The target is a Roadblock/LC7 domain-containing protein from the Asgard group: MSEGRSDRLTRVLEELFKRGNGRFQSAVVTNERGLIVTKMIRGDHPDESLAAMTALLSDASVRVNSNLELGNPESAIVRSSTAQLAVKEFPVRKKPFRIGLVVKEKKTRWWRRGLTPEKIEESLSEAAESVREILESK

The starting design is a 94-residue minibinder: SDLDRKPKNDKEAISMAKDILKQLAKSKDPDVRKLAKKALSLLEKLAKKDIDAALAMVAEHWLGLFRAAIKDGDSDDDIASLLRQMIAALKAVQ

Backbone model:
Amino acid sequence: MSEGRSDRLTRVLEELFKRGNGRFQSAVVTNERGLIVTKMIRGDHPDESLAAMTALLSDASVRVNSNLELGNPESAIVRSSTAQLAVKEFPVRKKPFRIGLVVKEKKTRWWRRGLTPEKIEESLSEAAESVREILESK
Amino acid sequence: SDLDRKPKNDKEAISMAKDILKQLAKSKDPDVRKLAKKALSLLEKLAKKDIDAALAMVAEHWLGLFRAAIKDGDSDDDIASLLRQMIAALKAVQ
């Protein structure tokens, strides 16, 4: 079945959410101009609010790492009692795109913990690579 | 105006962001006008209380995006989207 670019980008976020096993609440991908390329919103936050928070967290992580000479950040995660916001910046044709992802902190049984930063980063990296491949292809 | 000049400090970043929002508030598009006026009002209110690093970061980030949007002639819908993002950011740092 033939599939357009928009449908392929939506599928990337569908696969991302499958990896989250119900924990991923919302995601946005923004281009170098801050405009939303694709999104999947299951929570109460508007897509443009998530895009703005993604930009702020990305900027803050760059500023912190620059001031402390820690190099370019690969990702940033802020955890609260109810949620995590994770962001990743990645190049598409040498221009900075960003993914912002909201992860629920579910009240789980004592033997289950929330997703580790490593698992969240792995999921973001796979989604970012898929987005880059789609947008850099014909 | 000088769409390439970087602000020298936090105070100038906020001043330059106010100026570009005043420009956008004169747009022929009614949504851009309304949203630019709202963003400008929030920025002015927050800057009167105290200029901190978070407010300056918001101002500088969206200043850059608006400058690029104007330079490249982005659509009114795209500019409105960026304005809604800035408003959300301003509310977050208030």

The site on the target centres on a helical, nonpolar patch of A51, A52, M53, A55 and L56. E48 and S49 lie toward one end, and D59, A60 and R63 toward the other. A loop from E32 to L35 and the strand residue R98 complete it. The binder meets this surface with helices 3 and 4 and the loop between them. All structures here are computed, and every effect on binding comes from a calculation rather than an experiment. Each mutant is made by editing the best binder so far, called the incumbent.

The first mutant combines A88S and A92P in helix 4, where the alanines rest against target S49 and M53, respectively. It ranks worse, and no reliable bound arrangement emerges. Proline lacks the backbone NH that a helix uses for hydrogen bonding, which makes it a suspect, but the serine may also contribute.

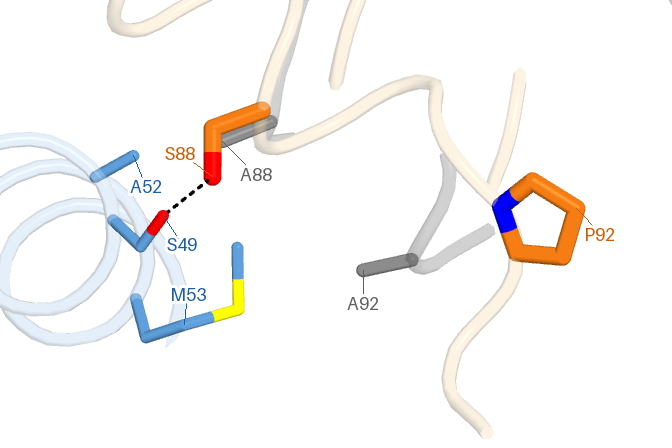
A88S and A92P beside target S49, A52 and M53, with old side chains in gray, new ones in orange and target residues in blue. Each close-up shows one of several predicted models, with close polar atoms joined by dashes; the description keeps to bonds found in a majority of the models.

W62Y changes a helix 3 tryptophan lying on target A52, A55 and L56, while L82E changes a helix 4 leucine against target G34 and L35. The pair ranks far worse and cannot be placed on the target with confidence. A smaller, more polar ring and a new charge probably make poor replacements for these nonpolar contacts.

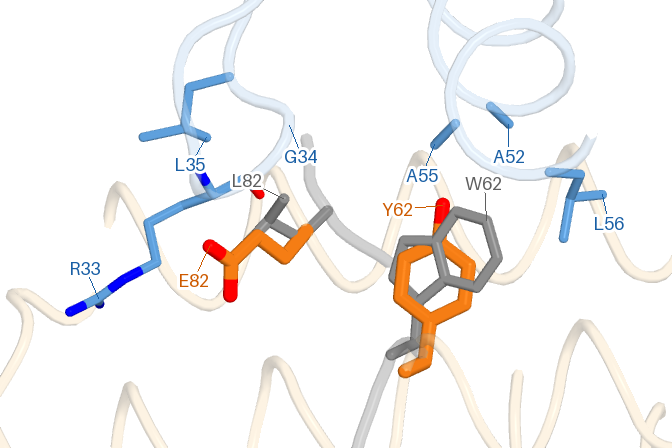
W62Y and L82E with target R33, G34, L35, A52, A55 and L56.

E60Y replaces a helix 3 glutamate that forms a salt bridge with target R63. This mutant ranks better and becomes the incumbent. The tyrosine has no stable contact with the target, so the contacts do not explain the gain, though the salt bridge is evidently dispensable in the model.

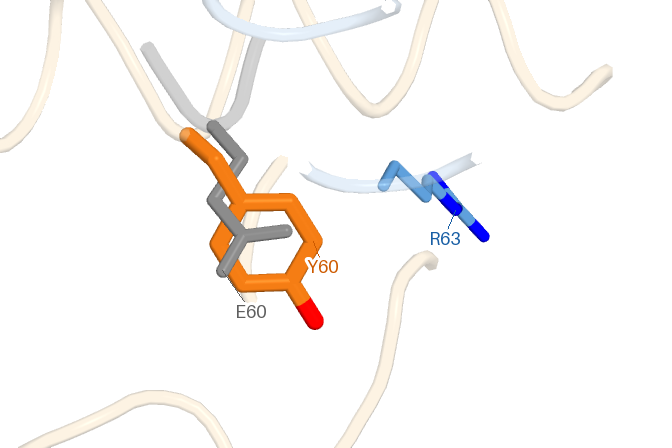
E60Y beside target R63.

In helix 4, D78P and A89L alter residues that touch target L35 and L56, respectively. The result ranks far worse, with no dependable model of the complex. Proline may disturb the helix, and leucine may be too large for the space alanine occupies.

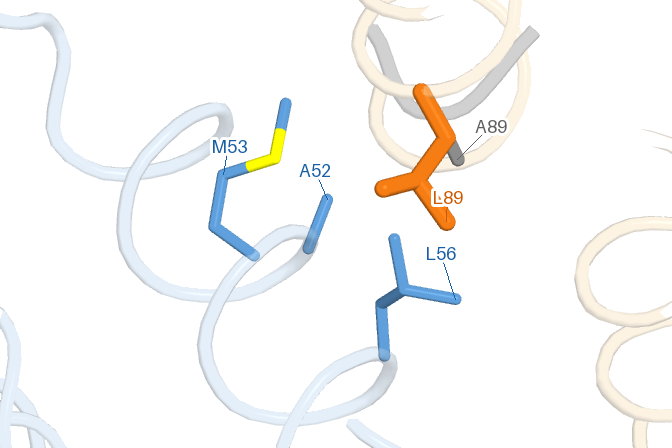
A89L with target A52, M53 and L56.

V58I adds one carbon to a helix 3 valine that sits against target L56. The mutant ranks worse. Although larger, isoleucine only grazes that leucine, suggesting that shape matters more here than added nonpolar surface.

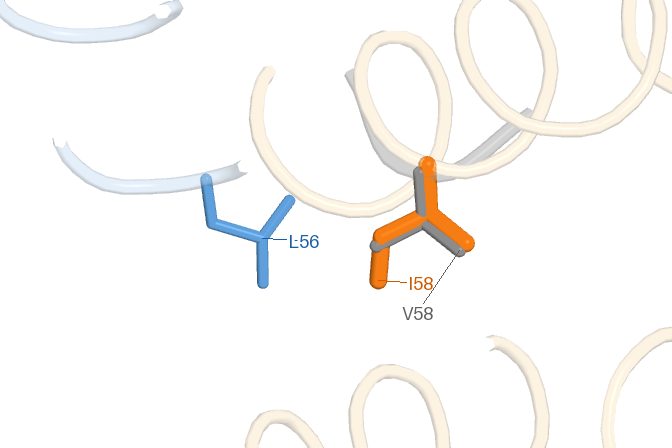
V58I beside target L56.

A68G removes the methyl group of a helix 3 alanine that has no lasting target contact in this incumbent. It ranks worse. Glycine makes no such contact either, and its flexibility may cost helix stability with nothing gained in return.

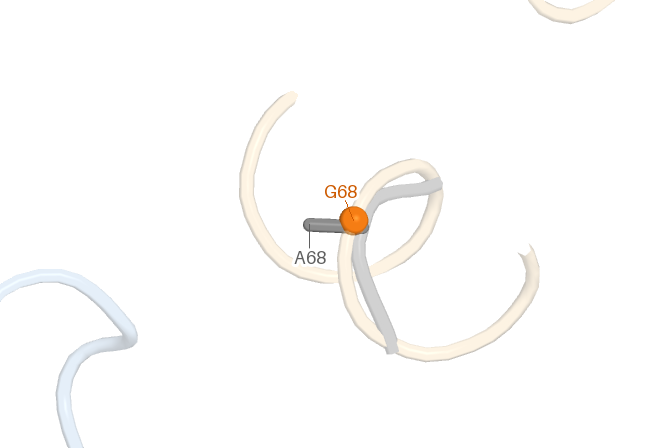
A68G, with no target residue near enough to draw.

H61R and L65A both fall in helix 3. The histidine touches target A55 and hydrogen-bonds to target D59, and the leucine lies against target R33. Together the edits rank far better, and both are carried forward. Arginine keeps the A55 contact and forms a salt bridge with D59, despite approaching the positive charge of target R98. Alanine scarcely reaches R33, but binder D74 and L82 now press against it, while some contacts with target G34 and L56 disappear. The new charge pair and extra room around R33 are both plausible causes, and this mutant cannot separate them.

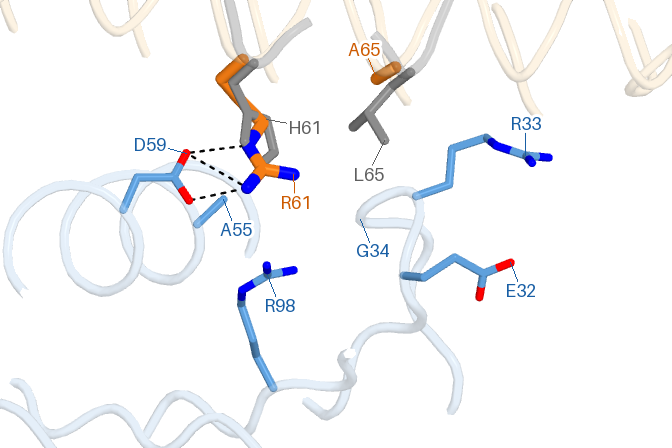
H61R and L65A with target E32, R33, G34, A55, D59 and R98.

L82K and Q85N change helix 4. The leucine contacts target R33 and L35, while the glutamine hydrogen-bonds to the backbone of target G34 and touches target E48, A51 and A52. This combination ranks far worse, and its position on the target is uncertain. Lysine would bring a positive charge near R33, and asparagine may be too short to reach the G34 backbone.

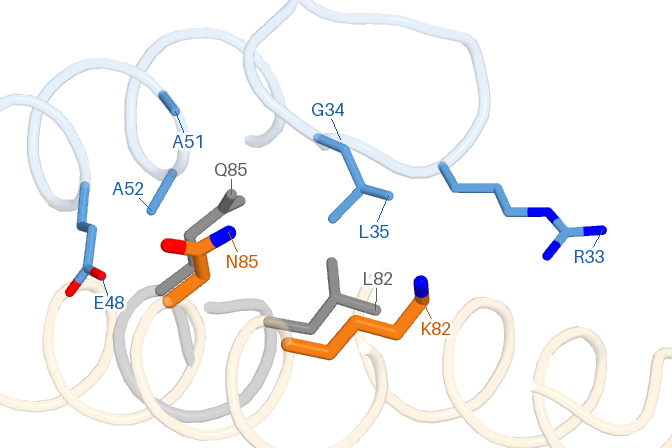
L82K and Q85N with target R33, G34, L35, E48, A51 and A52.

K18I, at a helix 1 position with no regular target contact, is paired with A68G, whose alanine now leans on target R33. The mutant ranks better and takes over as incumbent. Isoleucine makes no stable contact, but the glycine backbone hydrogen-bonds to R33. That bond was absent when A68G was tried alone, so the intervening H61R and L65A edits may have made it possible. K18I could also contribute through the binder's own fold.

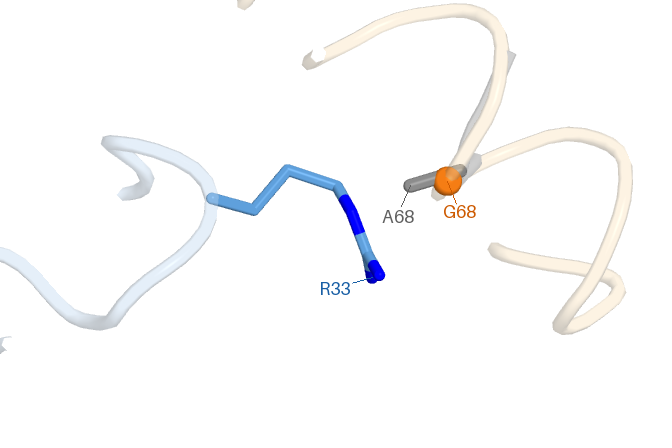
A68G beside target R33.

S81V replaces a helix 4 serine that hydrogen-bonds to target E48. It ranks worse. Valine touches target L35 and E48 but has no hydroxyl to donate a hydrogen bond, and binder A88 loses contact with target S49. The added packing apparently does not repay those losses.

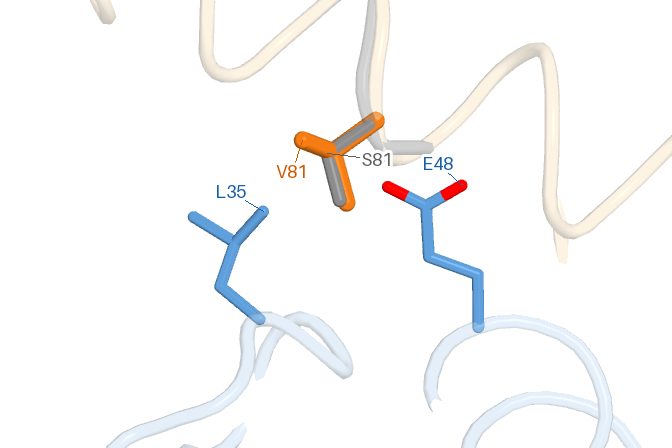
S81V with target L35 and E48.

R61D reverses the charge of the residue paired with target D59, and A92M enlarges the one touching target M53. The mutant ranks far worse. Methionine keeps the M53 contact, whereas aspartate puts its negative charge next to that of D59. Repulsion in place of a salt bridge is the likely cost, although A92M is not tested alone.

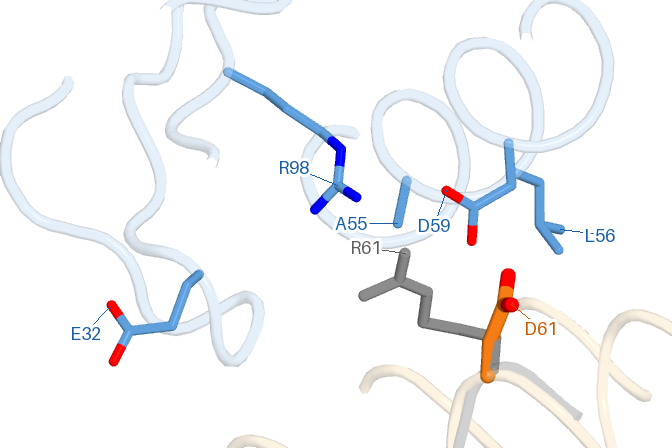
R61D with target E32, A55, L56, D59 and R98.

V58A shortens the valine on target L56, and L82I reshapes the leucine on target R33 and L35. These edits rank far worse. Isoleucine retains both partners, but alanine hardly reaches L56, and binder M57 loses target R63. Looser packing along helix 3 may be responsible, though a subtler cost from isoleucine remains possible.

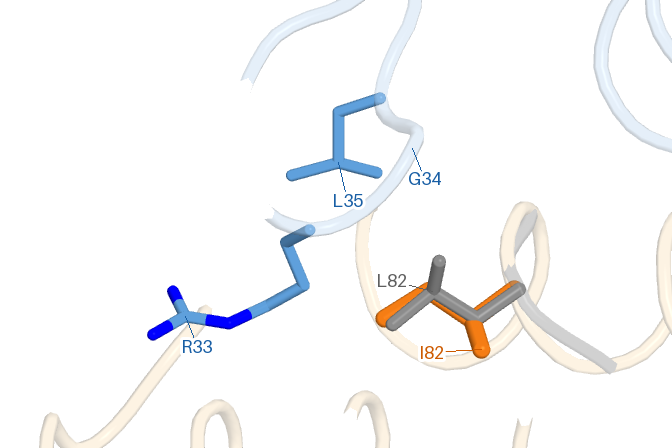
L82I with target R33, G34 and L35.

A54S adds a hydroxyl to a helix 3 residue with no persistent target contact. The ranking is essentially unchanged, and the incumbent stays. Serine also finds no partner, consistent with a position that contributes little to the interface.

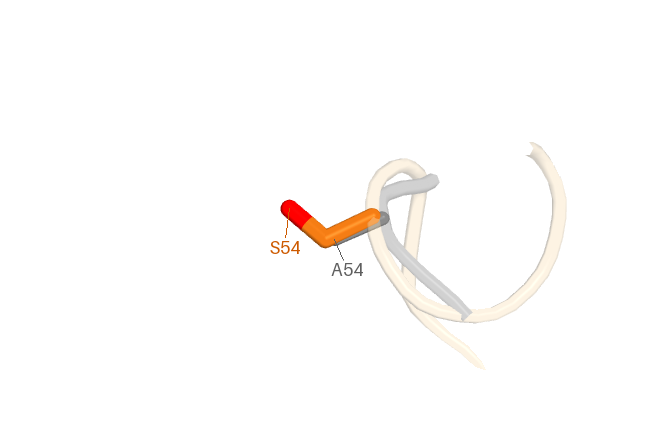
A54S, with no target residue within drawing range.

R84V replaces a helix 4 arginine that lies against target E48 and forms a salt bridge with it. The mutant ranks about level with the incumbent and is not kept. Valine still touches E48, and binder Q85 gains a hydrogen bond to it, which may offset the missing charge pair.

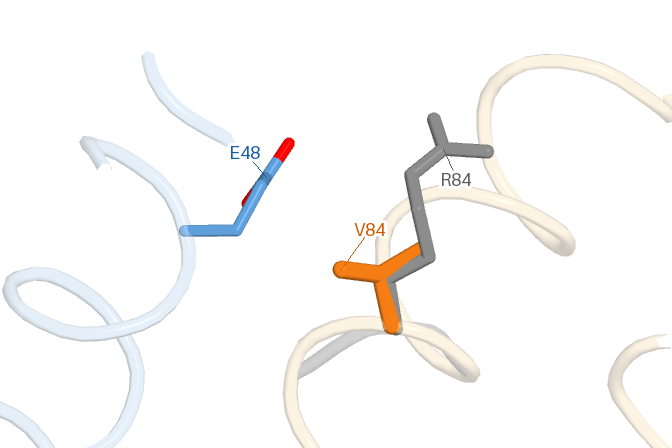
R84V beside target E48.

Y60P and A65E alter helix 3 residues that only brush target R63 and R33, respectively. The pair ranks far worse. Glutamate now rests against R33, but proline has no stable target contact, and binder M57 loses its hold on target D59, A60 and R63. Proline plausibly distorts the helix one turn from M57, though the glutamate may share the blame.

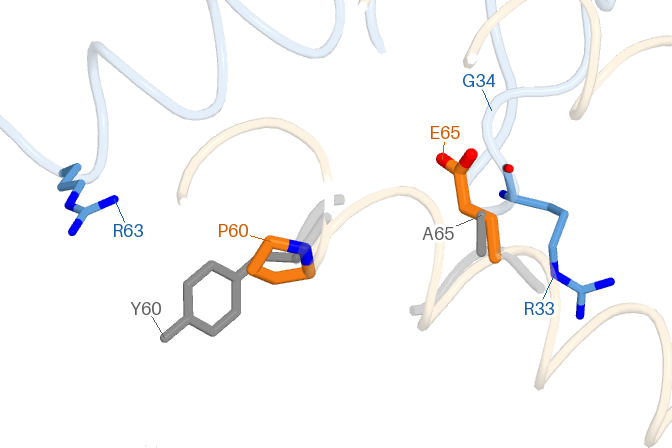
Y60P and A65E with target R33, G34 and R63.

R61K exchanges the arginine on target A55 and D59 for another positive residue, while A89M extends a helix 4 alanine that lightly touches target M53 and L56. This mutant ranks far worse. Lysine stays on A55 and near target R98 but makes no salt bridge. Methionine reaches target A52, A55 and L56, while binder V58 loses L56 and binder W62 loses both A52 and L56. Positive charge alone seems insufficient to pair with D59, and the methionine may crowd out established contacts.

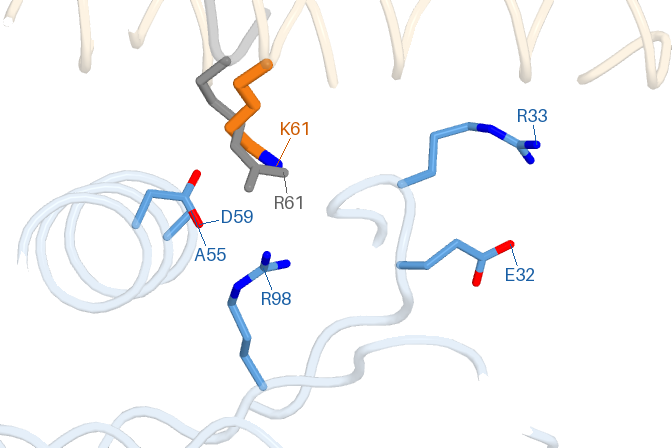
R61K with target E32, R33, A55, D59 and R98.

R61M removes the charge facing target D59, and G68K adds a side chain where the binder backbone hydrogen-bonds to target R33. The result ranks far worse. Methionine lies against target A55, L56 and D59 without a salt bridge, and lysine only skims R33, with the backbone bond gone. Binder M57, V58 and L82 also lose contacts, although binder D72 gains packing against R33. The missing polar interactions probably outweigh the new packing.

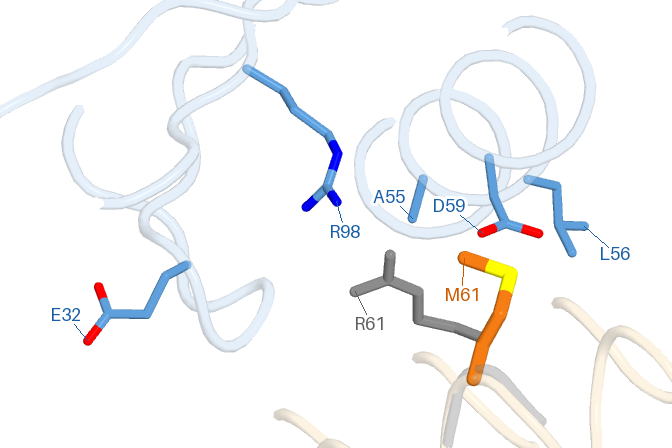
R61M with target E32, A55, L56, D59 and R98.

M57F and W62F put two phenylalanines into helix 3. The methionine touches target D59, A60 and R63, and the tryptophan covers target A52 and L56. The mutant ranks worse. Binder F57 keeps the old partners and adds L56, and binder R61 gains contact with L56 and a hydrogen bond to the backbone of target R33. Binder F62, however, has no stable target contact, suggesting that the smaller ring cannot fill the tryptophan's place.

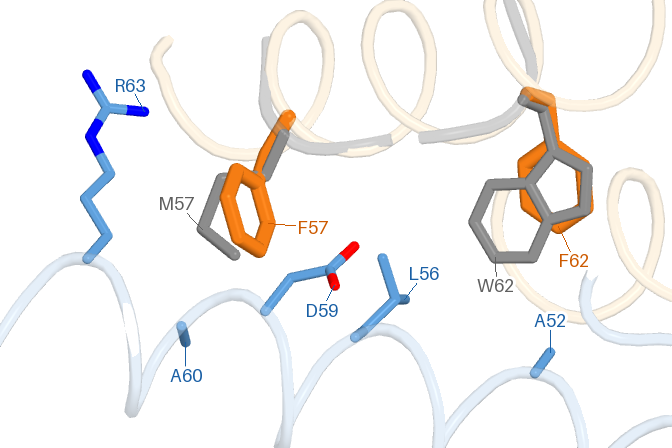
M57F and W62F with target A52, L56, D59, A60 and R63.

The best design overall carries K18I, E60Y, H61R, L65A and A68G. It ranks far better than the start, and its interface is predicted with confidence.

Its sequence is: SDLDRKPKNDKEAISMAIDILKQLAKSKDPDVRKLAKKALSLLEKLAKKDIDAALAMVAYRWLGAFRGAIKDGDSDDDIASLLRQMIAALKAVQ

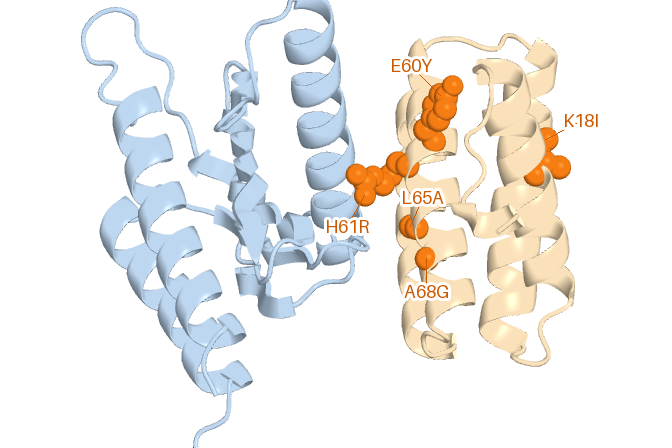
The final complex, with the target in pale blue, the binder in pale orange and side chains that differ from the start as orange spheres.

Against this target, the predictions favor a closely fitted nonpolar centre with specific polar contacts around it. On binder helix 3, that means V58 and W62 over target L56, M57 reaching toward target R63, and arginine at 61 to pair with target D59. Small residues at binder 65 and 68 appear to suit target R33 in this setting, alongside the acidic binder residues D72 and D74. On helix 4, the favored side chains are a hydrogen-bonding serine at 81 for target E48, leucine at 82 against the target loop, glutamine at 85 to reach the backbone of target G34, and alanines at 88, 89 and 92. The salt bridges from binder positions 60 and 84 appear dispensable.

Many of these preferences are inferred from paired edits. With that limit, the predictions favor avoiding proline in the contact helices, charge at binder 82, bulk at 89, a smaller ring at 62, and larger or smaller substitutes for valine at 58. They also favor keeping arginine at 61, since every mutant that replaces it ranks far worse.